# Nanobody swaps against a Sphingomonas NIPSNAP family protein

Target sequence: MAKITITDIIDAAPGRAAEVHKAYMDDYAPTARARGMELEQALISPPIYLTGQSNRLTFVWSVPDTAGFWKARLGGAGMPAVRGFWAKIAPLVVWRDRRAHEEAAAHV

Starting nanobody (VHH): QVQLQESGGGLVQAGGSLRLSCAASGSTSSINFMGWYRQAPGKEREQVAGIVNNVLTIYADSVKGRFTISRDNDTVYLQMNSLKPEDTAVYYCAAFEFDPRNWAKQKEYWGQGTQVTVSS

Predicted complex (target, then binder):
């Protein structure tokens, strides 16, 4: 059974990364857990919050399988709290990316 | 641009069946998902069923075994059997286009909604 890894990468507006991190953990993370996602890591780069420059935040989540991934993603599309969160933090975010990965060997 | 047109809603007695249809038109070649969501009065919109690449079907637990999603080209269908009063809602067709280079963003297309009312 191949675990799916979801990586959420956020470049915060200069000096705003701690604020983004707090909002993500307070407002987004509970909605993700409700959809079966488990937080594995929450990371910043560089390893200090910058006051006048952008930090990159990386949130690493997992779901147990492909069906779990798609159920979580499709479920999020119906949740006003998810849409509202991203709208709320948009002024604090310069750029974001989300990737989903499965072990390549699962398909050989 | 993609437009979605739902049909097939209506009034039905409990235990009955309805079949919803949603036709997609426009630039549909990059649509990876089609599915159905519903919103009852006073409730948040919730996922009902979805189909990914004509291979993977996803259902809400509340409709499993009663509803069947299928897709034929640019039309998605929802066969709803053994309907209950709790299934009363506006049903929305949705289609999603993922950006293959950035999965944080997706283009979402939504229909206008079709009312399903299940009377006891």
């Amino acid at each position: 059974m191949a675990k799916i890894t979801i990586t959420d990468i956020i470049d915060a507006a200069p000096g705003r990364a701690a604020e983004v991190h707090k909002a993500y953990m307070d407002d987004y993370a509970p909605t993700a857990r409700a959809r079966g996602m488990e937080l594995e890591q929450a990371l910043i780069s560089p390893p200090i919050y910058l006051t006048g420059q952008s930090n990159r935040l990386t949130f690493v989540w997992s779901v147990p399988d492909t069906a779990g991934f798609w159920k979580a993603r499709l479920g999020g599309a119906g949740m006003p709290a998810v849409r509202g969160f991203w709208a709320k933090i948009a002024p604090l975010v310069v750029w974001r990316d989300r990737r989903a990965h499965e072990e390549a060997a699962a398909h050989v | 641009q993609v437009q979605l047109q739902e049909s097939g809603g209506g009034l039905v007695q409990a235990g009955g069946s309805l079949r919803l249809s949603c036709a997609a038109s426009g630039s549909t070649s990059s649509i990876n998902f089609m599915g159905w969501y519903r919103q009852a009065p006073g409730k948040e919109r919730e996922q009902v069923a979805g189909i990914v690449n004509n291979v993977l079907t996803i259902y809400a637990d509340s409709v499993k075994g009663r509803f069947t999603i299928s897709r034929d080209n640019d039309t998605v269908y929802l066969q709803m059997n053994s309907l209950k009063p709790e299934d009363t809602a506006v049903y929305y067709c949705a289609a999603f286009e993922f950006d293959p280079r950035n999965w944080a963003k997706q283009k979402e297309y939504w229909g206008q909604g079709t009312q399903v009312t299940v009377s006891s």

The site spans a helical stretch of the target around Trp70, Arg73 and Leu74, and a strand from Arg96 to Ala100. All structures and binding effects are computational predictions, with no experimental measurements behind them.

Numbering is sequential along each chain, not by an antibody scheme. Swapped residues are the binder's, and the residues they contact are the target's. Each design is compared with the baseline, the best so far.

## The helix face and the binder's CDRs

The first design swaps isoleucine 58 to leucine in CDR2, where isoleucine touches Ala67, Lys71 and Leu74. The binder is predicted to bind as before, so the baseline stays. Leucine meets Ala67 and Trp70 instead, apparently an even trade of nonpolar contacts.

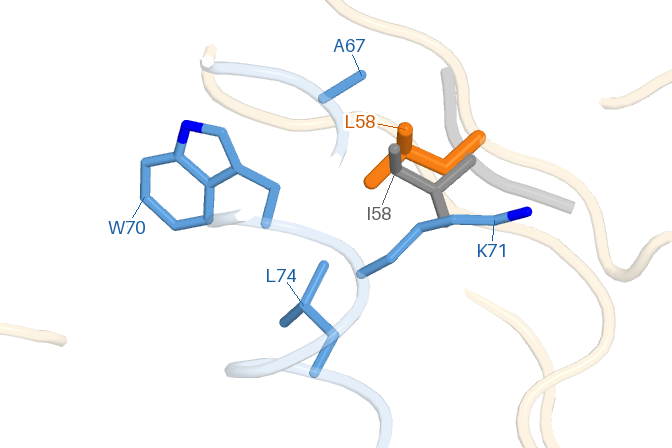
Isoleucine 58 to leucine near target Ala67, Trp70, Lys71 and Leu74, with the old side chain gray, the new one orange and target residues blue. In every panel, a dashed line is a polar contact in that particular model; a bond that most other predictions lack is treated as absent in the text.

Next come glycine 50 to phenylalanine and alanine 104 to leucine. Glycine grazes Leu74, while alanine rests on Arg96 and hydrogen-bonds to it through backbone. The modelled interaction weakens. No reliable pose emerges, so crowding by the larger side chains is only a guess.

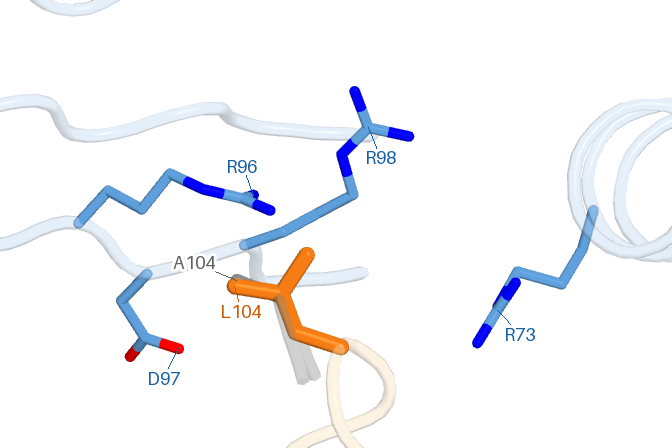
Alanine 104 to leucine, with target Arg73 and Arg96 to Arg98.

This design swaps leucine 56 to asparagine, phenylalanine 96 to tyrosine, asparagine 102 to threonine and glutamine 106 to lysine. The originals contact, respectively, Ala67 and Trp70; Leu74 and Ala77; Arg96 to Arg98; and Arg73. The expected grip is looser than the baseline's. The pose is too uncertain to show why.

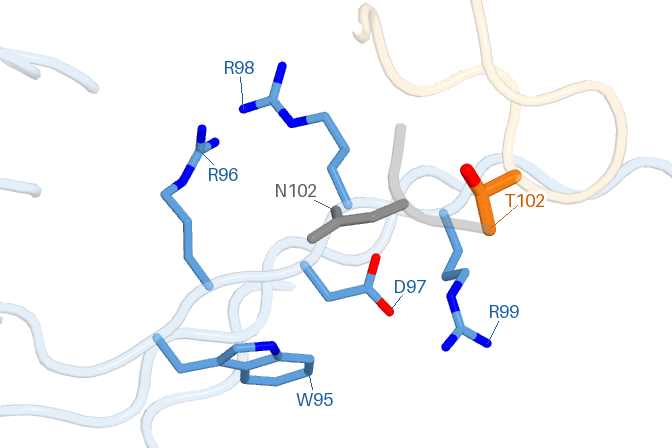
Asparagine 102 to threonine, laid onto the earlier pose, with target Trp95 to Arg99.

## Between helix and strand

Phenylalanine 33 to leucine accompanies tryptophan 103 to tyrosine. Both originals touch Trp70, and the tryptophan also meets Phe69, Arg73 and Arg98. The binder is now predicted to bind more readily, and this becomes the baseline. Binder Leu33 adds Leu74, while binder Tyr103 leaves Trp70 and reaches Arg99 and Ala100. Either smaller side chain may fit better.

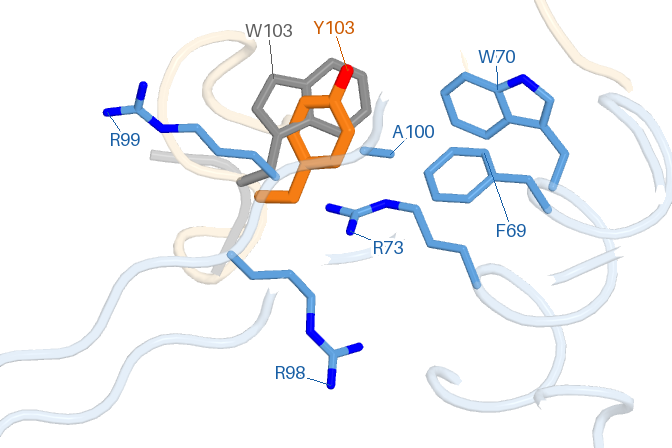
Tryptophan 103 to tyrosine, with target Phe69, Trp70, Arg73 and Arg98 to Ala100.

The next swaps are leucine 56 to valine, phenylalanine 96 to tryptophan, tyrosine 103 to glutamate and alanine 104 to glutamine. The first two sit on the helical stretch, tyrosine spans Phe69 and the strand, and alanine touches Arg96 and Asp97. The computed interaction is greatly weakened. No dependable pose results, though a charge beside Phe69 could be costly.

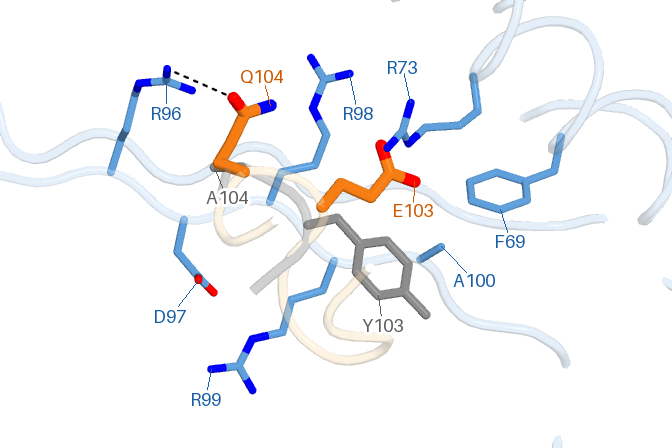
Tyrosine 103 to glutamate and alanine 104 to glutamine, with target Phe69, Arg73 and Arg96 to Ala100.

Valine 55 to isoleucine and lysine 105 to phenylalanine, at positions without steady contacts, join isoleucine 58 to phenylalanine and tyrosine 103 to leucine. Isoleucine 58 touches Ala67 and Lys71, and tyrosine still bridges helix and strand. The predicted grip tightens, and all four swaps carry forward. Binder Phe58 covers Trp70, Lys71 and Leu74; Phe105 meets Arg73, Leu74 and Ala77; Leu103 keeps Phe69 and the strand; Ile55 stays clear. Added nonpolar burial probably helps, though no swap is isolated.

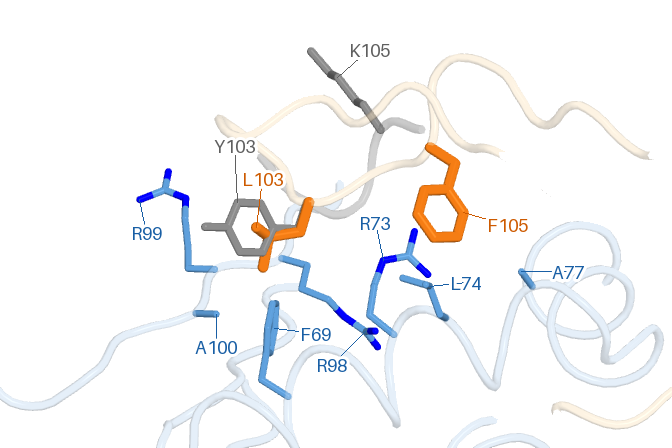
Tyrosine 103 to leucine and lysine 105 to phenylalanine, with target Phe69, Arg73, Leu74, Ala77 and Arg98 to Ala100.

## Around target Trp70, Arg73 and Leu74

This design swaps methionine 34 to tyrosine, phenylalanine 58 to tyrosine, asparagine 102 to phenylalanine and alanine 104 to serine. Phenylalanine 58 lies on Trp70, Lys71 and Leu74; the others only brush Leu74, the strand and Arg73, respectively. The binder is predicted to bind less readily. Binder Tyr58 keeps the ring's partners and Phe102 still brushes the strand, but Tyr34 and Ser104 make no steady contact. Binder Leu103 loses its backbone hydrogen bond to Arg73, which may contribute.

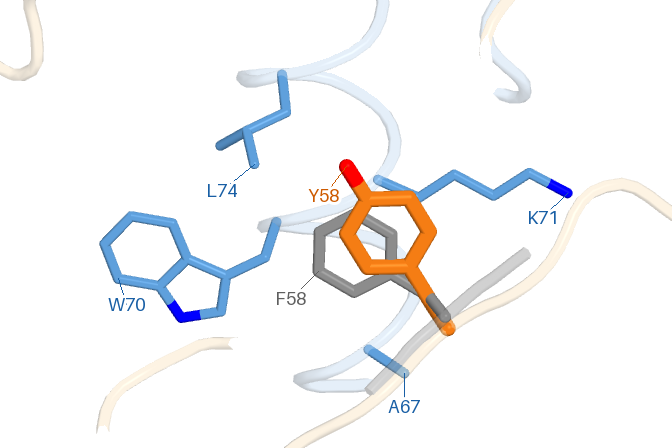
Phenylalanine 58 to tyrosine, with target Ala67, Trp70, Lys71 and Leu74.

Glutamine 106 to methionine changes a residue that currently has no steady partner. In this variant the modelled interaction is strengthened, giving a new baseline. Methionine lies against Arg73 and Leu74, and binder Asn102 regains a hydrogen bond to the Arg96 backbone. The flexible, nonpolar chain probably suits both leucine and the hydrocarbon stem of arginine.

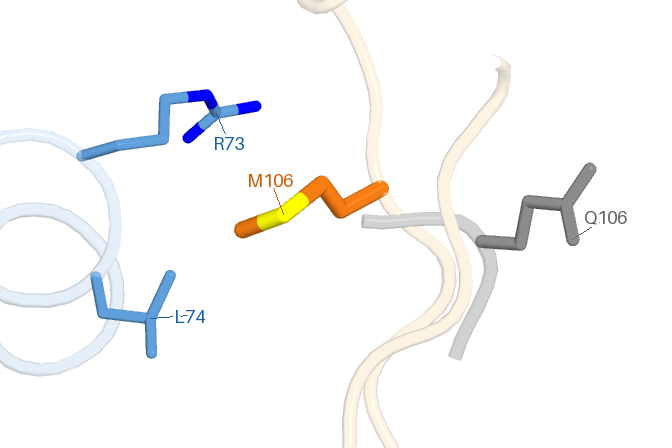
Glutamine 106 to methionine, with target Arg73 and Leu74.

Next are leucine 56 to threonine, phenylalanine 96 to glycine and phenylalanine 98 to aspartate. The originals cover Thr66 and Ala67, Leu74 and Ala77, and Trp70, respectively. The expected grip is far looser. Threonine keeps only Ala67, glycine loses contact, and aspartate forms a salt bridge with Arg73. That charge pair apparently cannot repay the lost nonpolar packing.

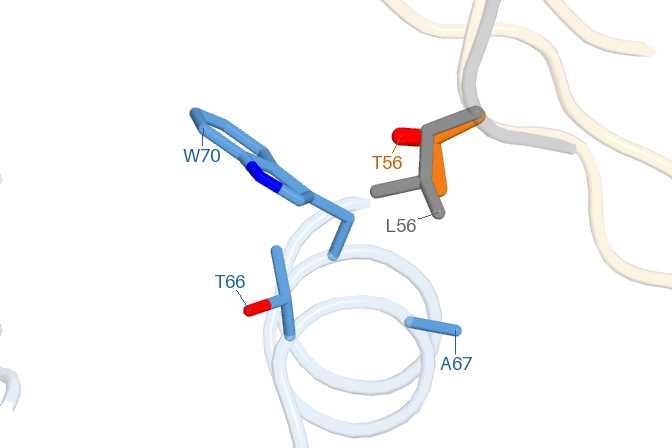
Leucine 56 to threonine, with target Thr66, Ala67 and Trp70.

## The strand edge and neighboring helix

Tyrosine 59 to alanine comes with phenylalanine 96 to tyrosine and leucine 103 to isoleucine. Tyrosine makes a backbone hydrogen bond to Lys71, phenylalanine touches Leu74 and Ala77, and leucine meets Phe69, Arg73 and Arg98. The binder is predicted to bind less readily. Those contacts survive and isoleucine adds Arg99, but binder Met106 leaves Leu74. So small a shift explains little.

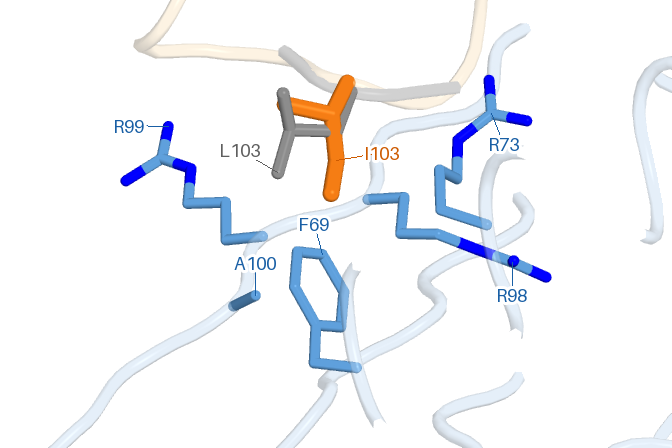
Leucine 103 to isoleucine, with target Phe69, Arg73 and Arg98 to Ala100.

This design swaps leucine 56 to methionine, phenylalanine 96 to leucine, leucine 103 to phenylalanine and glutamate 108 to aspartate. The first three have the partners just described, and glutamate pairs with Arg83. The computed interaction is much weaker. Each position keeps its partners, and binder Phe103 adds Trp70. However, binder Asp61 loses its salt bridge to Lys71, Ala104 its bond to Arg73, and Met106 its contact with Leu74, suggesting that conservative swaps can disturb the wider fit.

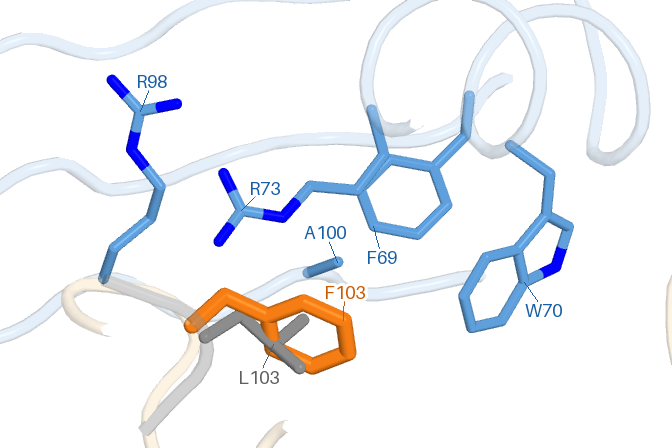
Leucine 103 to phenylalanine, with target Phe69, Trp70, Arg73, Arg98 and Ala100.

Asparagine 102 to threonine now appears alone. Asparagine hydrogen-bonds to Asp97 and to the backbone of Arg96 and Arg98. The predicted grip is far looser. Threonine only skims Arg98, and binder Leu103 loses its backbone pairing with that residue. The amide, both donor and acceptor, probably holds CDR3 against the strand in a way the shorter threonine cannot.

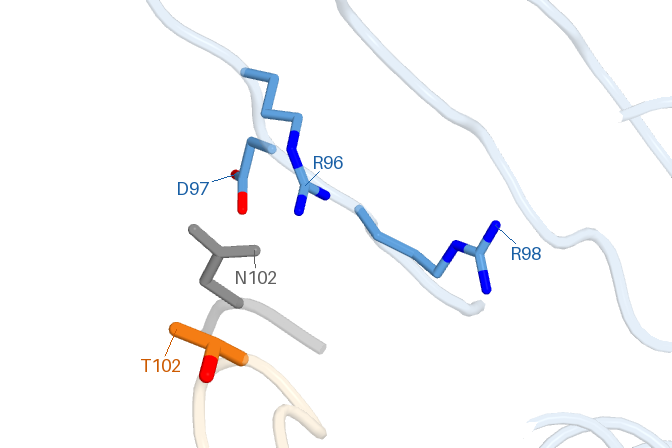
Asparagine 102 to threonine, with target Arg96, Asp97 and Arg98.

Phenylalanine 58 to leucine and methionine 106 to aspartate, both at Leu74 contacts, join asparagine 102 to tyrosine and leucine 103 to tryptophan, both along the strand. The binder is predicted to bind far less readily. No trustworthy pose emerges, but losing the amide and methionine is a plausible cause.

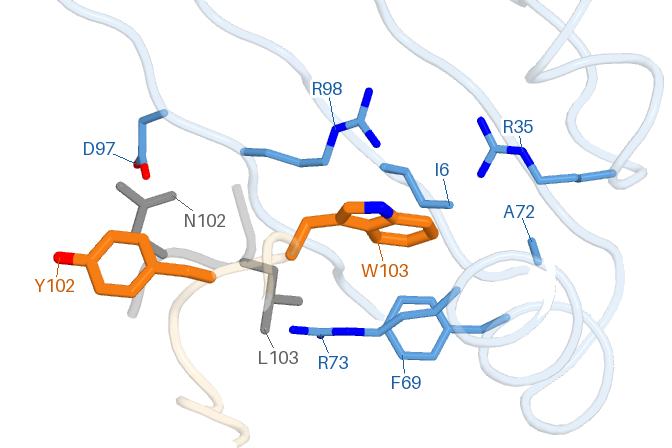
Leucine 103 to tryptophan and asparagine 102 to tyrosine, with target residues including Phe69, Arg73, Asp97 and Arg98.

Leucine 33 to isoleucine is paired with alanine 104 to glycine. Leucine touches Trp70 and Leu74; alanine rests on Arg96 and Asp97, with backbone hydrogen bonds to Arg73 and Arg96. The modelled interaction weakens. Isoleucine keeps both partners, but glycine makes only glancing contact, perhaps because losing the methyl loosens the loop.

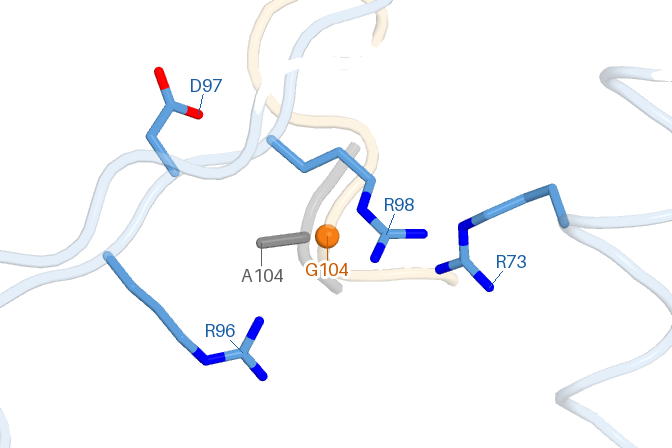
Alanine 104 to glycine, with target Arg73 and Arg96 to Arg98.

## CDR2 and CDR3 across the site

Phenylalanine 58 to isoleucine accompanies methionine 106 to glutamate. The ring covers Trp70, Lys71 and Leu74, and methionine touches Arg73 and Leu74. The expected grip is much looser. Isoleucine trades Trp70 for Ala67, glutamate finds no steady partner, and binder Asn102 loses its bonds to Arg96 and Asp97. Reduced nonpolar cover is a likely reason.

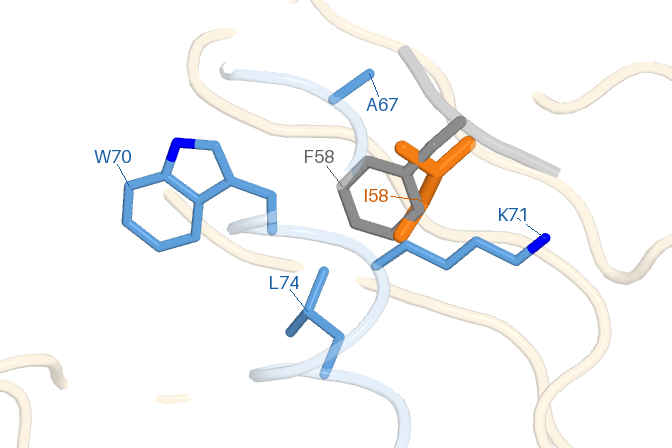
Phenylalanine 58 to isoleucine, with target Ala67, Trp70, Lys71 and Leu74.

This design swaps asparagine 32 to lysine, phenylalanine 98 to isoleucine and phenylalanine 105 to tryptophan. Asparagine has no steady partner, while the rings touch Trp70 and Arg96, respectively. The binder is now predicted to bind more readily, and this becomes the baseline. Lysine stays clear, isoleucine keeps Trp70, and tryptophan grazes Arg73 and Arg96. Binder Leu103 gains Arg99 and Ala100, but other contacts disappear, leaving the cause unclear.

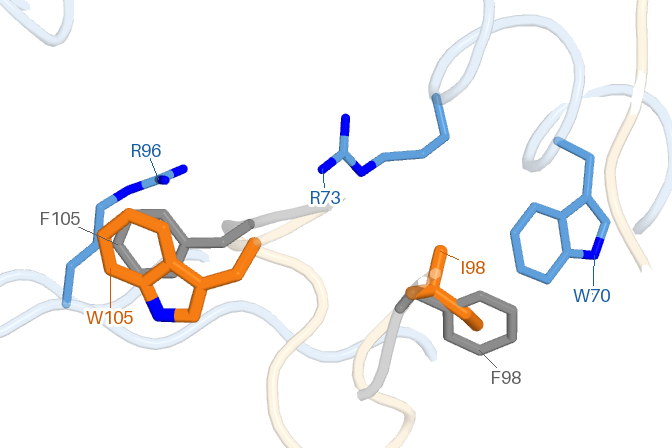
Phenylalanine 105 to tryptophan and phenylalanine 98 to isoleucine, with target Trp70, Arg73 and Arg96.

Next come leucine 56 to valine, phenylalanine 58 to valine, phenylalanine 96 to serine and leucine 103 to isoleucine. The first three together cover the helical stretch from Thr66 to Ala77, and leucine 103 links Phe69 to the strand. The computed interaction is greatly weakened. The pose is unresolved, but the smaller side chains probably bury less of the target.

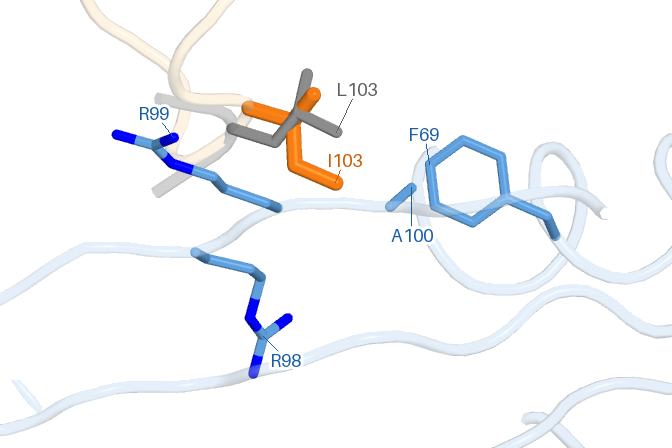
Leucine 103 to isoleucine, with target Phe69 and Arg98 to Ala100.

Alanine 104 to glutamate joins methionine 106 to serine. Alanine touches Arg96, and methionine touches Arg73 and Leu74. The predicted grip is far looser. Glutamate forms salt bridges with Arg96 and Arg98 but approaches the like-charged Asp8, while serine hydrogen-bonds to Arg73 and gives up Leu74. Binder Asn102 loses its strand bonds, so the new polar contacts seem to cost more than they return.

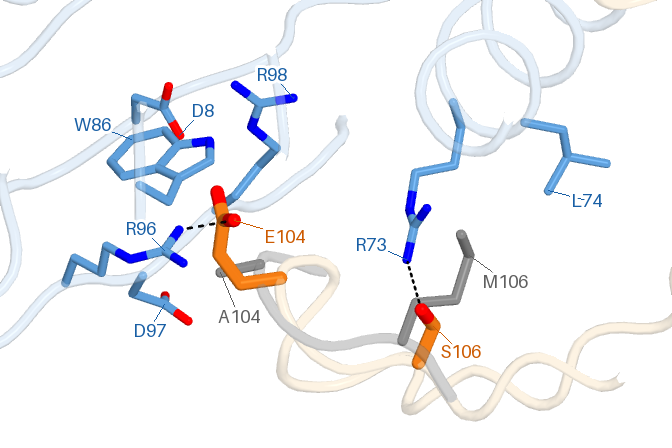
Alanine 104 to glutamate and methionine 106 to serine, with target residues including Asp8, Arg73, Leu74, Arg96 and Arg98.

## What the target wants

The best design is the baseline that introduces binder Lys32, Ile98 and Trp105, and also carries Leu33, Ile55, Phe58, Leu103 and Met106. It is predicted to bind far better than the start, with a confidently modelled interface.

Final sequence: QVQLQESGGGLVQAGGSLRLSCAASGSTSSIKLMGWYRQAPGKEREQVAGIVNNILTFYADSVKGRFTISRDNDTVYLQMNSLKPEDTAVYYCAAFEIDPRNLAWMKEYWGQGTQVTVSS

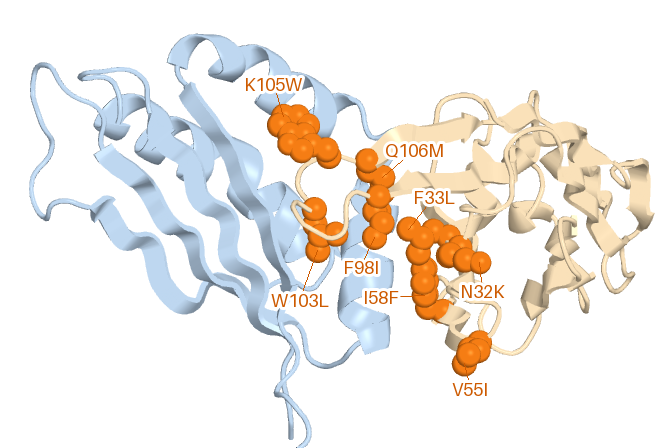
The final complex, with the target pale blue, the binder pale orange and side chains that differ from the start as orange spheres.

The predictions favor nonpolar cover over the target's helical stretch, especially Trp70 and Leu74. The binder supplies it with aliphatic Leu33, Leu56 and Ile98, aromatic Phe58 and Phe96, and flexible Met106. Along the target's strand, they favor the hydrogen-bonding amide of binder Asn102, a medium-sized hydrophobic Leu103 reaching target Phe69, and a small Ala104. Only Met106 and Asn102 are supported by single swaps; the other preferences are inferred from combinations.

The predictions discourage shrinking the helix contacts, replacing binder Asn102 or Ala104, and placing acids at binder positions 98, 103, 104 or 106. Although the site is rich in arginine, every design with an acid at one of those positions is predicted to bind far worse, even when a salt bridge forms.